# Point changes on a small binder for a Rhodovulum GNAT-family acetyltransferase

The target is a GNAT-family acetyltransferase from Rhodovulum, possibly one domain of it.

Target sequence: MTVIRAARPQYAPAMAFLLNRVIAEGGSTAIEHPVTQDDMLTWMQDAPDRSCWHVALSQAGDLAEFQWAEPHPGLPRDAADIASFVCADHRQRGTGTELFQLTQAACRAHGYRWINAAIRSDNAGGLRFYARLGFTTWKTDPDARLCNGQVTGKTYKRFDL

Starting binder sequence: MTYYEPSNFWYLRDGIIYFNFRGYEFEYRTAEEIDRLIEFLRRNGYRRDLRFVLELVEYANAQ

Predicted complex (target, then binder):
């Protein structure tokens, strides 16, 4: 049975490990450089009244997926920005729906009106993931690029709370 | 002057503050734009990022 819950500081090493695997795989996140467990700890402490972090743990206790939502400088105050990270061998298992139910509730409690997902346009899996959760496209930027200059495009989807 | 973190970094070049936040890159060119960035960081509790941006502004003003 999968456990879905709020993130805790002791998960930071596993979260950094998972995120670094996703970065190394390429093709999904805009984050280009490896992260540390201290980065995860710092980020979880950012914006404490306006953010939320959730994890999905396998029956064996391994971290399968995590998700955060937080303020973003490019969004209005009433919008949260979401990020989701899942191991390749756990994709399509339905835990994303349960994680998102907790994220929705937390975002409502923080006073947000909607949730934004900014997805690389070349990330087909990510686009399907948010579409299945009920997000709809509200903006695209076909010329968006990573800091390294690679043109990936960007698709912005929203979920109204 | 340049500040770096794995997925967040700030630097100053020709009076422009560049800010990479969770993989998104922003340019802050005018005093009004910089003030809005500072207010965003302060209002939402991004204490470490706020300190770095304030240090960049102070450095730029001393030049």
């Amino acid at each position: 049975m999968t456990v879905i819950r709020a993130a805790r500081p002791q998960y930071a090493p596993a979260m950094a490990f998972l995120l670094n695997r996703v970065i190394a795989e390429g093709g999904s996140t805009a984050i280009e450089h490896p992260v540390t467990q201290d980065d995860m700890l710092t980020w979880m402490q950012d914006a404490p009244d306006r953010s939320c972090w959730h994890v999905a743990l396998s029956q064996a206790g391994d971290l399968a997926e995590f998700q955060w939502a937080e303020p973003h400088p490019g969004l209005p105050r009433d919008a949260a920005d979401i990020a989701s990270f899942v191991c390749a061998d756990h994709r399509q298992r339905g835990t994303g729906t349960e994680l998102f139910q907790l994220t929705q509730a937390a975002c409502r409690a923080h006073g947000y009106r909607w949730i934004n997902a900014a997805i690389r346009s070349d990330n087909a899996g990510g686009l399907r993931f948010y579409a299945r959760l009920g997000f709809t496209t509200w903006k695209t930027d076909p010329d968006a690029r990573l800091c390294n200059g690679q043109v990936t495009g960007k698709t912005y989807k929203r979920f109204d709370l | 002057m340049t500040y770096y973190e794995p997925s967040n970094f700030w630097y100053l070049r020709d009076g422009i503050i560049y800010f990479n936040f969770r993989g998104y890159e922003f340019e802050y060119r005018t005093a009004e734009e910089i003030d809005r960035l500072i207010e965003f960081l302060r209002r939402n509790g991004y204490r470490r990022d706020l300190r770095f941006v304030l240090e960049l502004v102070e450095y730029a003003n001393a030049q």

All structures and binding outcomes here were computed by a model; nothing was measured in the lab.

## Ser7 to Met

Ser7 sat in a binder loop near the N-terminus and had no steady contact with the target. The change put a long, greasy side chain there.

Judged against the current lead, which was still the starting design, Met7 conferred no real change in predicted binding. The lead kept Ser7. Met7 did reach the target's Ile31, His33, Val35 and Trp43 in the model, so the extra contact apparently bought little.

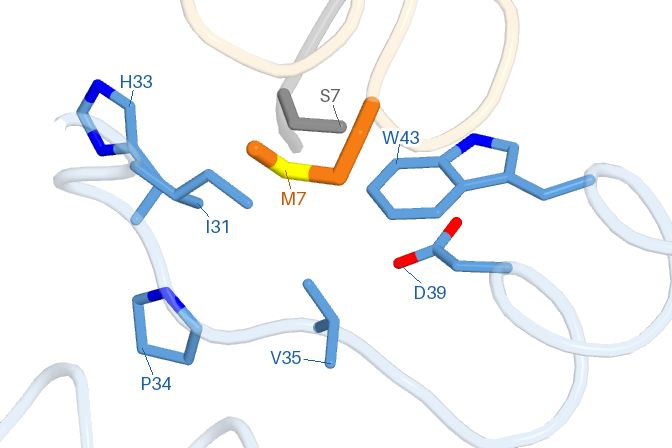
Close-up of Ser7 to Met, with the old side chain in gray, the new one in orange and target residues including Ile31, His33, Val35 and Trp43 in blue. Only one of the repeated predictions is pictured each time, with dashes for its possible hydrogen bonds; the text counts only contacts that most of the models share.

## Arg22 to Gly

Arg22, in a binder loop, packed against the target's Trp43 and Glu70 and formed salt bridges with Asp46 and Glu70. Glycine has no side chain to do any of that.

What happened to predicted binding with this change is that it went down, by a large margin, and Arg22 stayed. The model gave no reliable placement for the variant, so its contacts can't be read. Losing a positive charge that faced two acids is the likely reason.

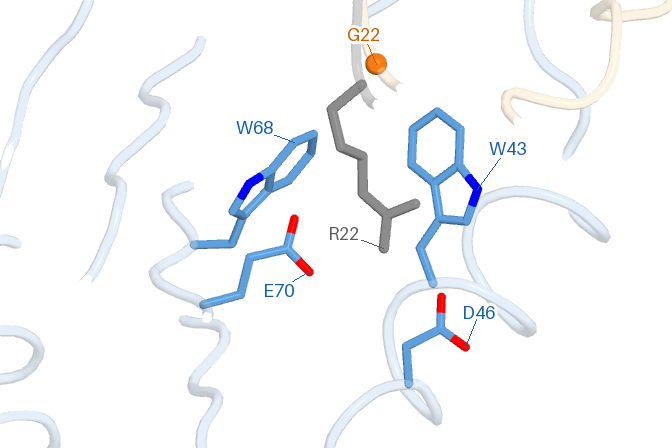
Close-up of Arg22 to Gly, the variant laid onto the earlier design's pose, with the target's Trp43, Asp46, Trp68 and Glu70.

## Phe40 to Tyr

Phe40, on the binder's first helix, packed against the target's Pro71, His72 and Pro73. Tyrosine keeps the ring and adds a hydroxyl.

The variant came out as likely looser than the current lead, so Phe40 stayed. Tyr40 kept all three packing contacts and even gained hydrogen bonds to the backbone of Pro71 and His72, while the binder's Tyr24 lost its packing on His72. One possible reading is that fitting a polar group into this greasy patch cost more than the new bonds returned.

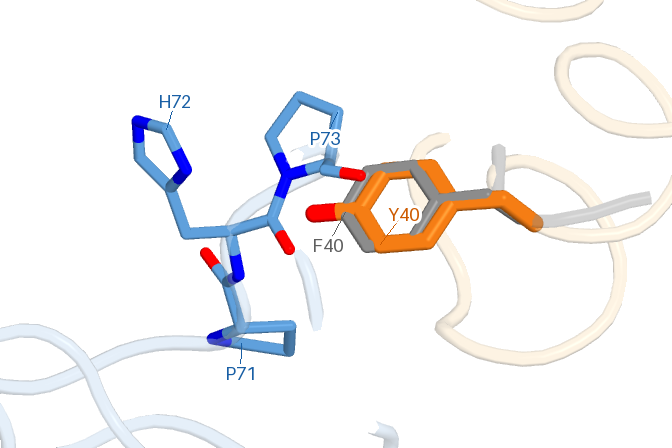
Close-up of Phe40 to Tyr, with the target's Pro71, His72 and Pro73.

## Tyr24 to Gln

Tyr24, on the binder's third strand, packed against the target's His72 and Ala118. Glutamine is smaller, polar and not aromatic.

Re: Tyr24 to Gln on this binder, it was predicted to bind the target more tightly, and Gln24 was carried forward as the new lead. The contacts don't explain the gain well: Gln24 only grazed the target's Ala30, His72 and Lys154. Perhaps a polar side chain simply suits this spot better than a bulky ring.

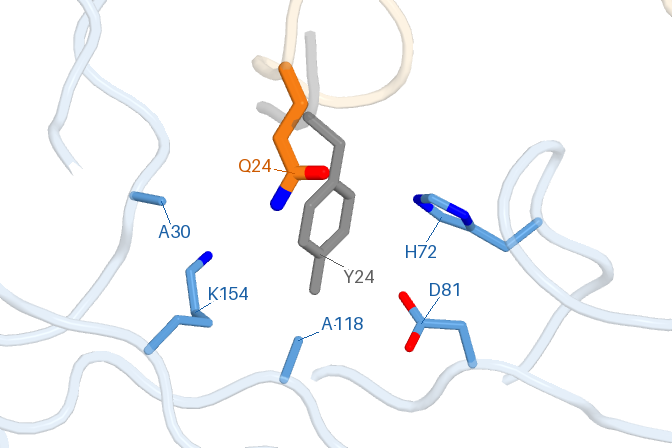
Close-up of Tyr24 to Gln, with the target's Ala30, His72, Asp81, Ala118 and Lys154.

## Phe40 to Met

This was the same helix position as before, now in the design with Gln24. Phe40 still packed on the target's Pro71, His72 and Pro73, and methionine offered a flexible, greasy chain in place of the flat ring.

Predicted binding deteriorated versus the current lead, and Phe40 stayed. Met40 touched the same three residues. Elsewhere, the binder's Tyr4 and Phe19 picked up packing on Thr36 and Pro73, while Gly45 lost its backbone hydrogen bond to Ala47. The likely reason is that an aromatic ring suits the prolines and histidine better than a flexible chain does.

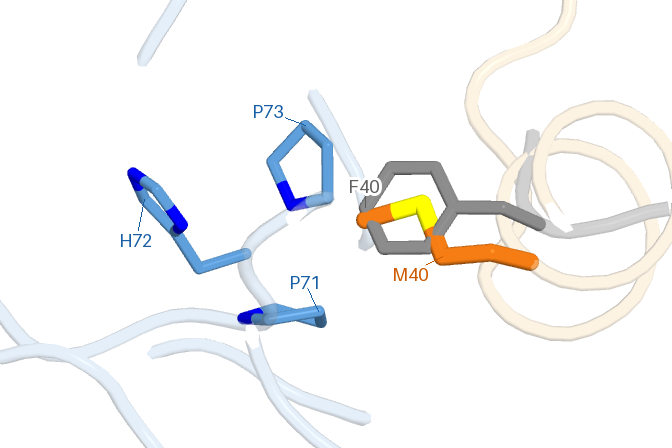
Close-up of Phe40 to Met, with the target's Pro71, His72 and Pro73.

## Glu5 to Met

Glu5, in the binder's N-terminal loop, had no steady contact with the target. The change swapped a negative charge for a greasy chain.

With Met5 in place, the binder was predicted to bind about as before, and the lead kept Glu5. Met5 made no steady contact either, which fits the flat result.

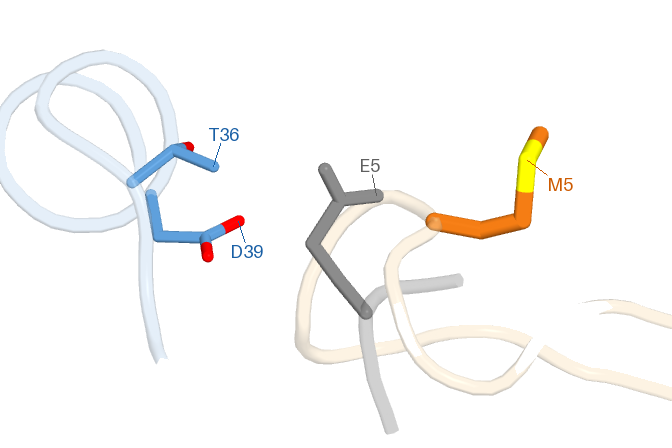
Close-up of Glu5 to Met, with the target's Thr36 and Asp39.

## Ser7 to Asn

In the current lead, Ser7 packed lightly against the target's Trp43. Asparagine is somewhat larger and more polar.

Judged against the current lead, Asn7 conferred improved predicted binding and was carried forward. Asn7 itself had no steady contact with the target. The differences lay elsewhere: the binder's Phe9 now packed on Asp39 and Trp43, and Asn44 gained a backbone hydrogen bond to Ala47, while Arg48 lost its hydrogen bond to Thr42. The benefit may therefore be indirect, through the neighboring Phe9.

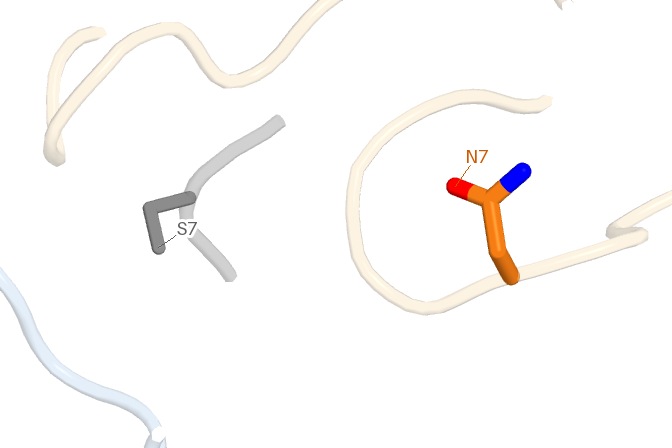
Close-up of Ser7 to Asn, the old binder laid onto the new pose, with no target residue close enough to be drawn.

## Gln63 to Ser

Gln63 is the binder's last residue, in a loop with no steady contact to the target. Serine is shorter but still polar.

What happened to predicted binding here is that it went down, and Gln63 stayed. Ser63 touched nothing on the target either. The model did lose Phe9's packing on Asp39 and Trp43, along with Asn44's backbone bond to Ala47, but nothing in the contacts says why a change at the tail would do that.

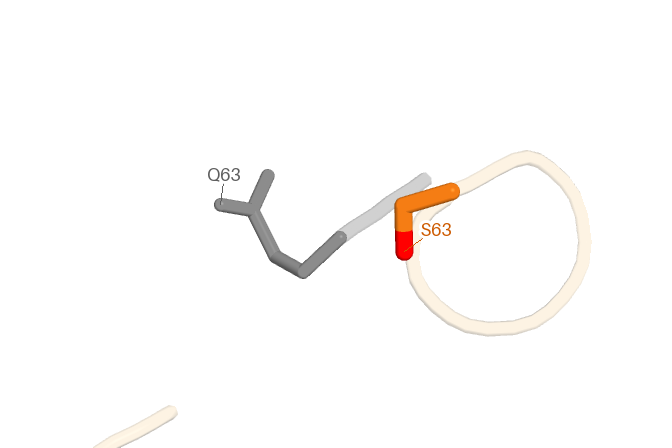
Close-up of Gln63 to Ser, with no target residue close enough to be drawn.

## Phe21 to Tyr

Phe21, on the binder's second strand, packed against the target's Glu70, His72 and Pro73. The change added only a hydroxyl to the ring.

The variant came out as likely much looser than the current lead, so Phe21 stayed. Tyr21 formed a hydrogen bond to Glu70 but lost its steady packing, and the binder's Phe26 let go of Pro73. The single polar contact probably didn't repay the lost greasy surface.

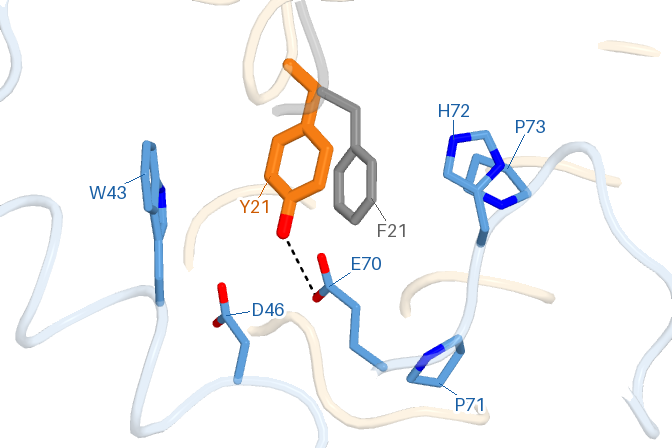
Close-up of Phe21 to Tyr, with target residues including Glu70, His72 and Pro73.

## Tyr46 to Phe

Tyr46, in a binder loop, packed on the target's Asp46, Ala47 and Pro71, and hydrogen-bonded to Glu70 and to the backbone of Pro71. Phenylalanine keeps the ring but drops the hydroxyl.

Re: Tyr46 to Phe on this binder, it was predicted to bind the target more loosely, and Tyr46 stayed. The packing survived intact and both hydrogen bonds were gone, which is the likely reason.

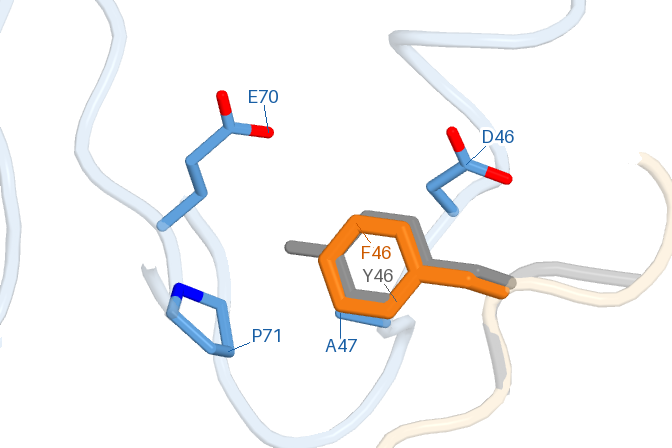
Close-up of Tyr46 to Phe, with the target's Asp46, Ala47, Glu70 and Pro71.

## Gln24 to Asp

Gln24 now hydrogen-bonded to the target's His72. Aspartate is a little shorter and carries a negative charge.

Predicted binding improved over the current lead, and Asp24 was carried forward. It kept the bond to His72 and added a salt bridge with Lys154, though it also sat near the like-charged Asp81. Asn44's backbone bond to Ala47 was lost. The attraction to Lys154 probably outweighed these costs.

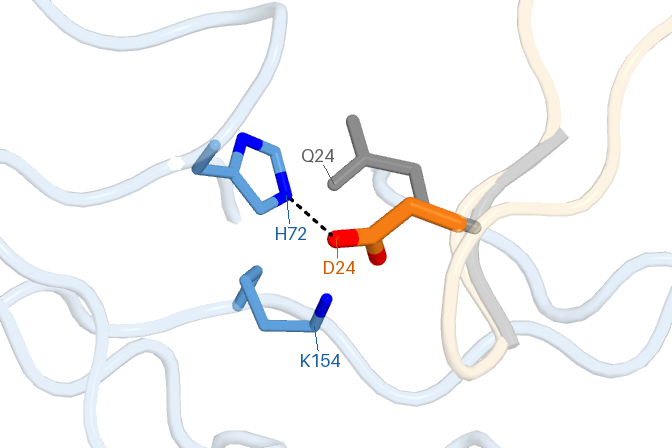
Close-up of Gln24 to Asp, with the target's His72 and Lys154.

## Phe9 to Pro

Phe9, in a binder loop, packed on the target's Asp39 and Trp43. Proline is smaller, rigid and not aromatic.

With Pro9 in place, the binder was predicted to bind the target less readily, and Phe9 stayed. Pro9 had no steady contact with the target, although Asn44's backbone bond to Ala47 returned. Losing the ring's packing on Trp43 is the likely reason.

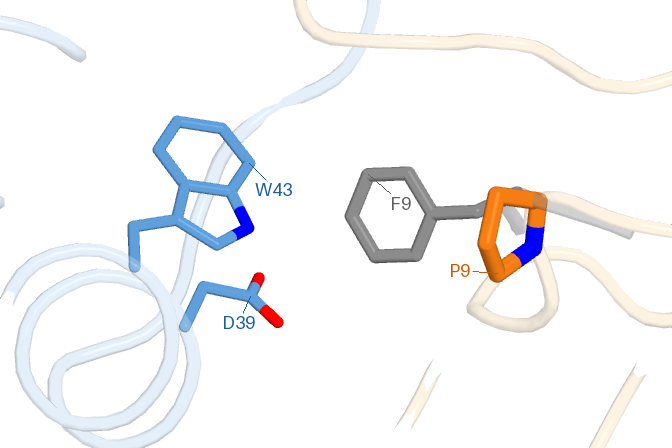
Close-up of Phe9 to Pro, with the target's Asp39 and Trp43.

## Tyr46 to Leu

Tyr46 had the same packing and hydrogen bonds as before. Leucine removes both the ring and the hydroxyl.

Judged against the current lead, Leu46 conferred strongly diminished predicted binding, and Tyr46 stayed. Leu46 still packed on Asp46 and Ala47 but lost Pro71 and both hydrogen bonds; the binder's Arg22 gained packing on Glu70. Losing the ring probably hurt here.

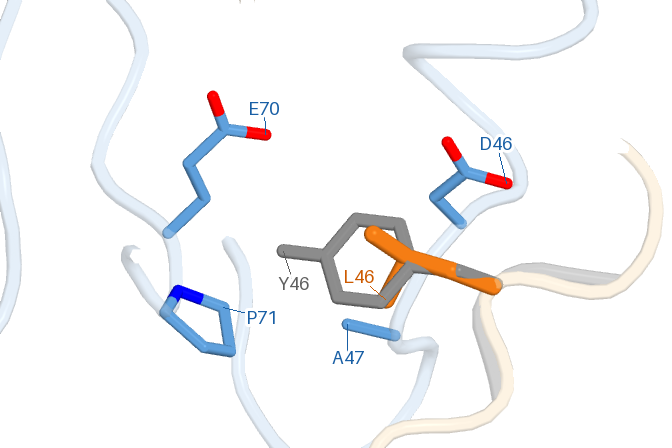
Close-up of Tyr46 to Leu, with the target's Asp46, Ala47, Glu70 and Pro71.

## Phe26 to Tyr

Phe26, on the binder's third strand, packed on the target's His72, Pro73 and Gly74. Once again, the change added a hydroxyl.

What happened to predicted binding with Tyr26 is that it went down, and Phe26 stayed. Only the packing on His72 remained, and Asp24 was no longer close to Asp81. The added polar group probably sat poorly in this greasy contact.

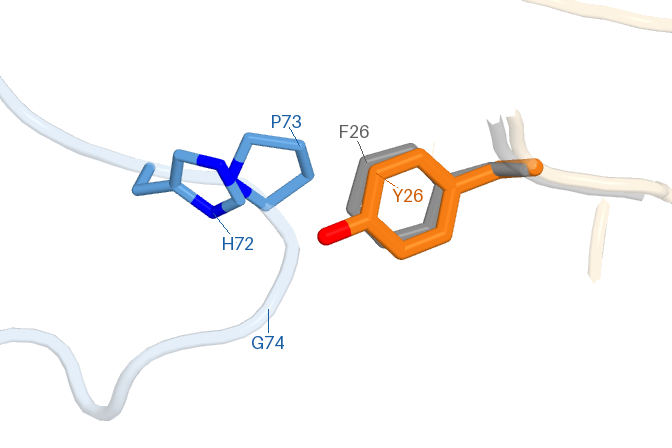
Close-up of Phe26 to Tyr, with the target's His72, Pro73 and Gly74.

## Arg43 to Tyr

Arg43, on the binder's first helix, packed on the target's Arg77 despite the matching positive charges. Tyrosine removes that clash of charge.

The variant came out as likely on par with the current lead, which kept Arg43. Tyr43 still packed on Arg77, so relieving the repulsion seems to have mattered little.

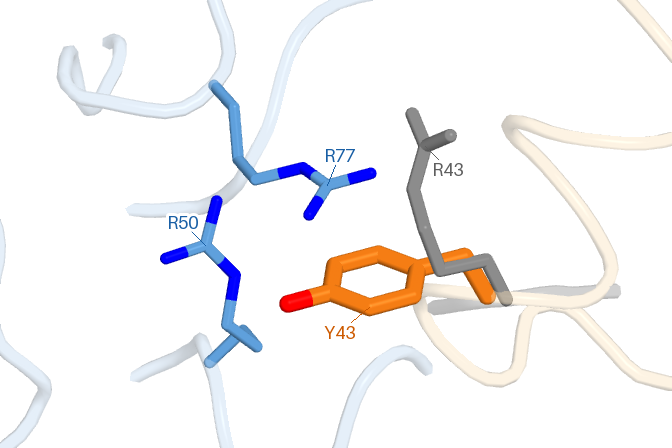
Close-up of Arg43 to Tyr, with the target's Arg50 and Arg77.

## Tyr46 to Phe, on the design with Asp24

This was a repeat of an earlier change, now with Asp24 in the binder. Tyr46 had the same contacts as before.

Re: Tyr46 to Phe this time, it was predicted to bind the target about as well as the current lead, which kept Tyr46. The contact changes matched the first attempt: packing kept, both hydrogen bonds lost. They don't explain why the outcome differed, so the hydroxyl's value is uncertain.

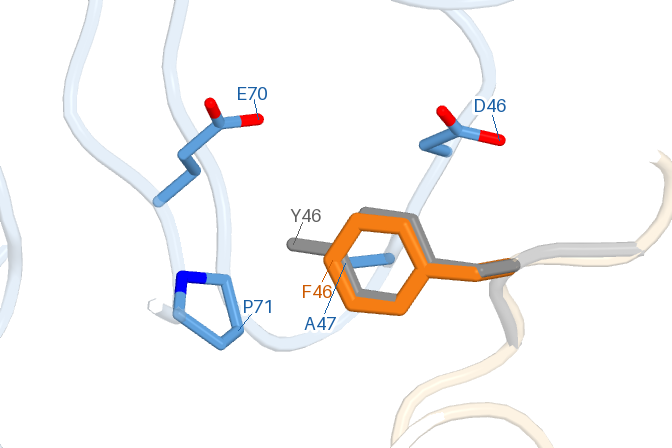
Close-up of Tyr46 to Phe in the design with Asp24, with the target's Asp46, Ala47, Glu70 and Pro71.

## Arg48 to Met

Arg48, on the binder's second helix, formed a salt bridge with the target's Asp39 and packed on Thr42. Methionine is long too, but uncharged.

Predicted binding deteriorated sharply versus the current lead, and Arg48 stayed. Met48 had no steady contact with the target, and Phe9 lost its packing on Asp39. Arg22 gained packing on Glu70, and Asp49 was no longer near Asp46. The lost charge pairing with Asp39 is the likely reason.

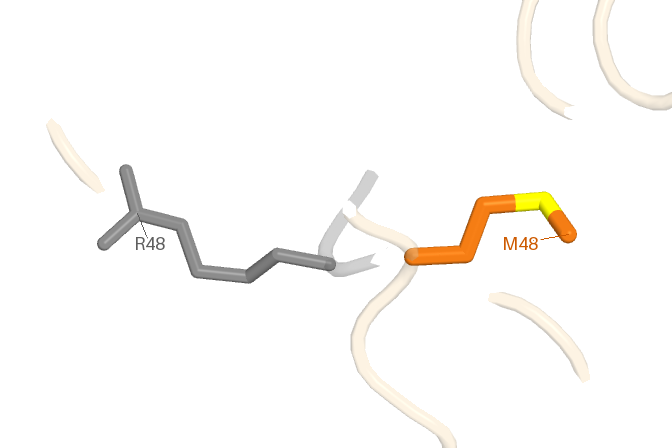
Close-up of Arg48 to Met, the old binder laid onto the new pose, with no target residue close enough to be drawn.

## Phe21 to Met

Phe21 still packed on the target's Glu70, His72 and Pro73. Methionine is greasy but has no ring.

With Met21 in place, the binder was predicted to bind the target less readily, and Phe21 stayed. Met21 held on to Pro73 alone, and Phe26 lost Gly74. A flexible chain probably covers this surface less well than a ring.

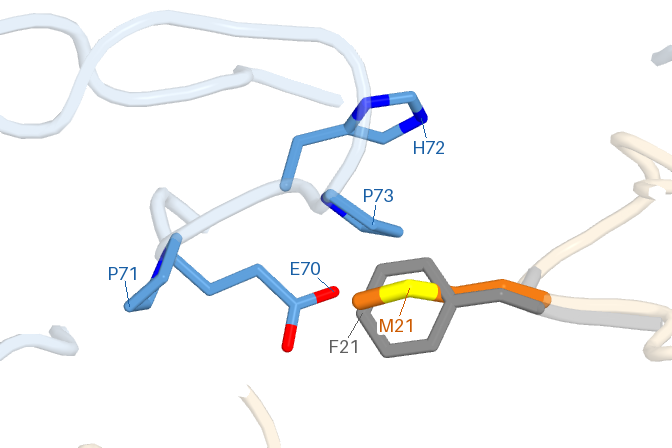
Close-up of Phe21 to Met, with the target's Glu70, Pro71, His72 and Pro73.

## The overall best

The best design carried two differences from the start, Asn7 and Asp24, and was predicted to bind far better than the starting binder.

Final binder sequence: MTYYEPNNFWYLRDGIIYFNFRGDEFEYRTAEEIDRLIEFLRRNGYRRDLRFVLELVEYANAQ

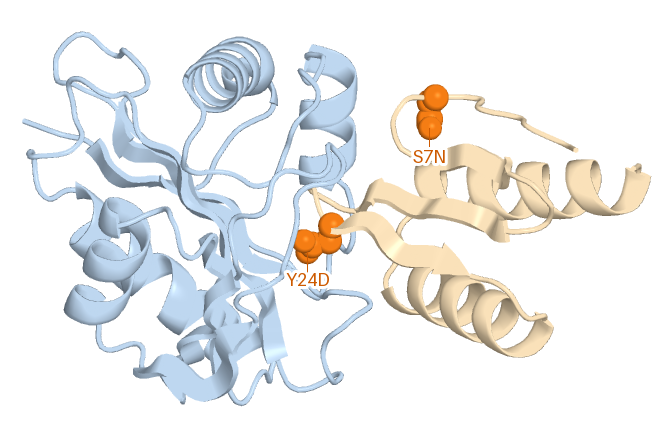
The whole final complex, with the target in pale blue, the binder in pale orange and the side chains that differ from the start as orange spheres.

## What this target wants from a binder

The predictions favor plain aromatic rings against the target's His72 and Pro73. Phenylalanine at binder positions 21, 26 and 40 beat every replacement tried: tyrosine at all three, and methionine at 21 and 40. Avoid adding a hydroxyl there, even where it finds a hydrogen bond.

Around that patch, charge matters. Arg22 faces the target's Asp46 and Glu70, Arg48 faces Asp39, and losing either was predicted to be costly. At position 24, a small polar residue beat tyrosine, and negative aspartate, near Lys154, did better still.

Position 46 wants a ring: leucine was much worse. Whether it needs tyrosine's hydroxyl is unsettled, since phenylalanine lost once and tied once. Phe9 looks worth keeping for its packing on Trp43, with proline the only alternative tried.

Some positions taught less. Changes at 5 and 43 made little difference. Asn7 helped and Gln63 was better kept, yet neither touches the target, so treat both as observations rather than rules.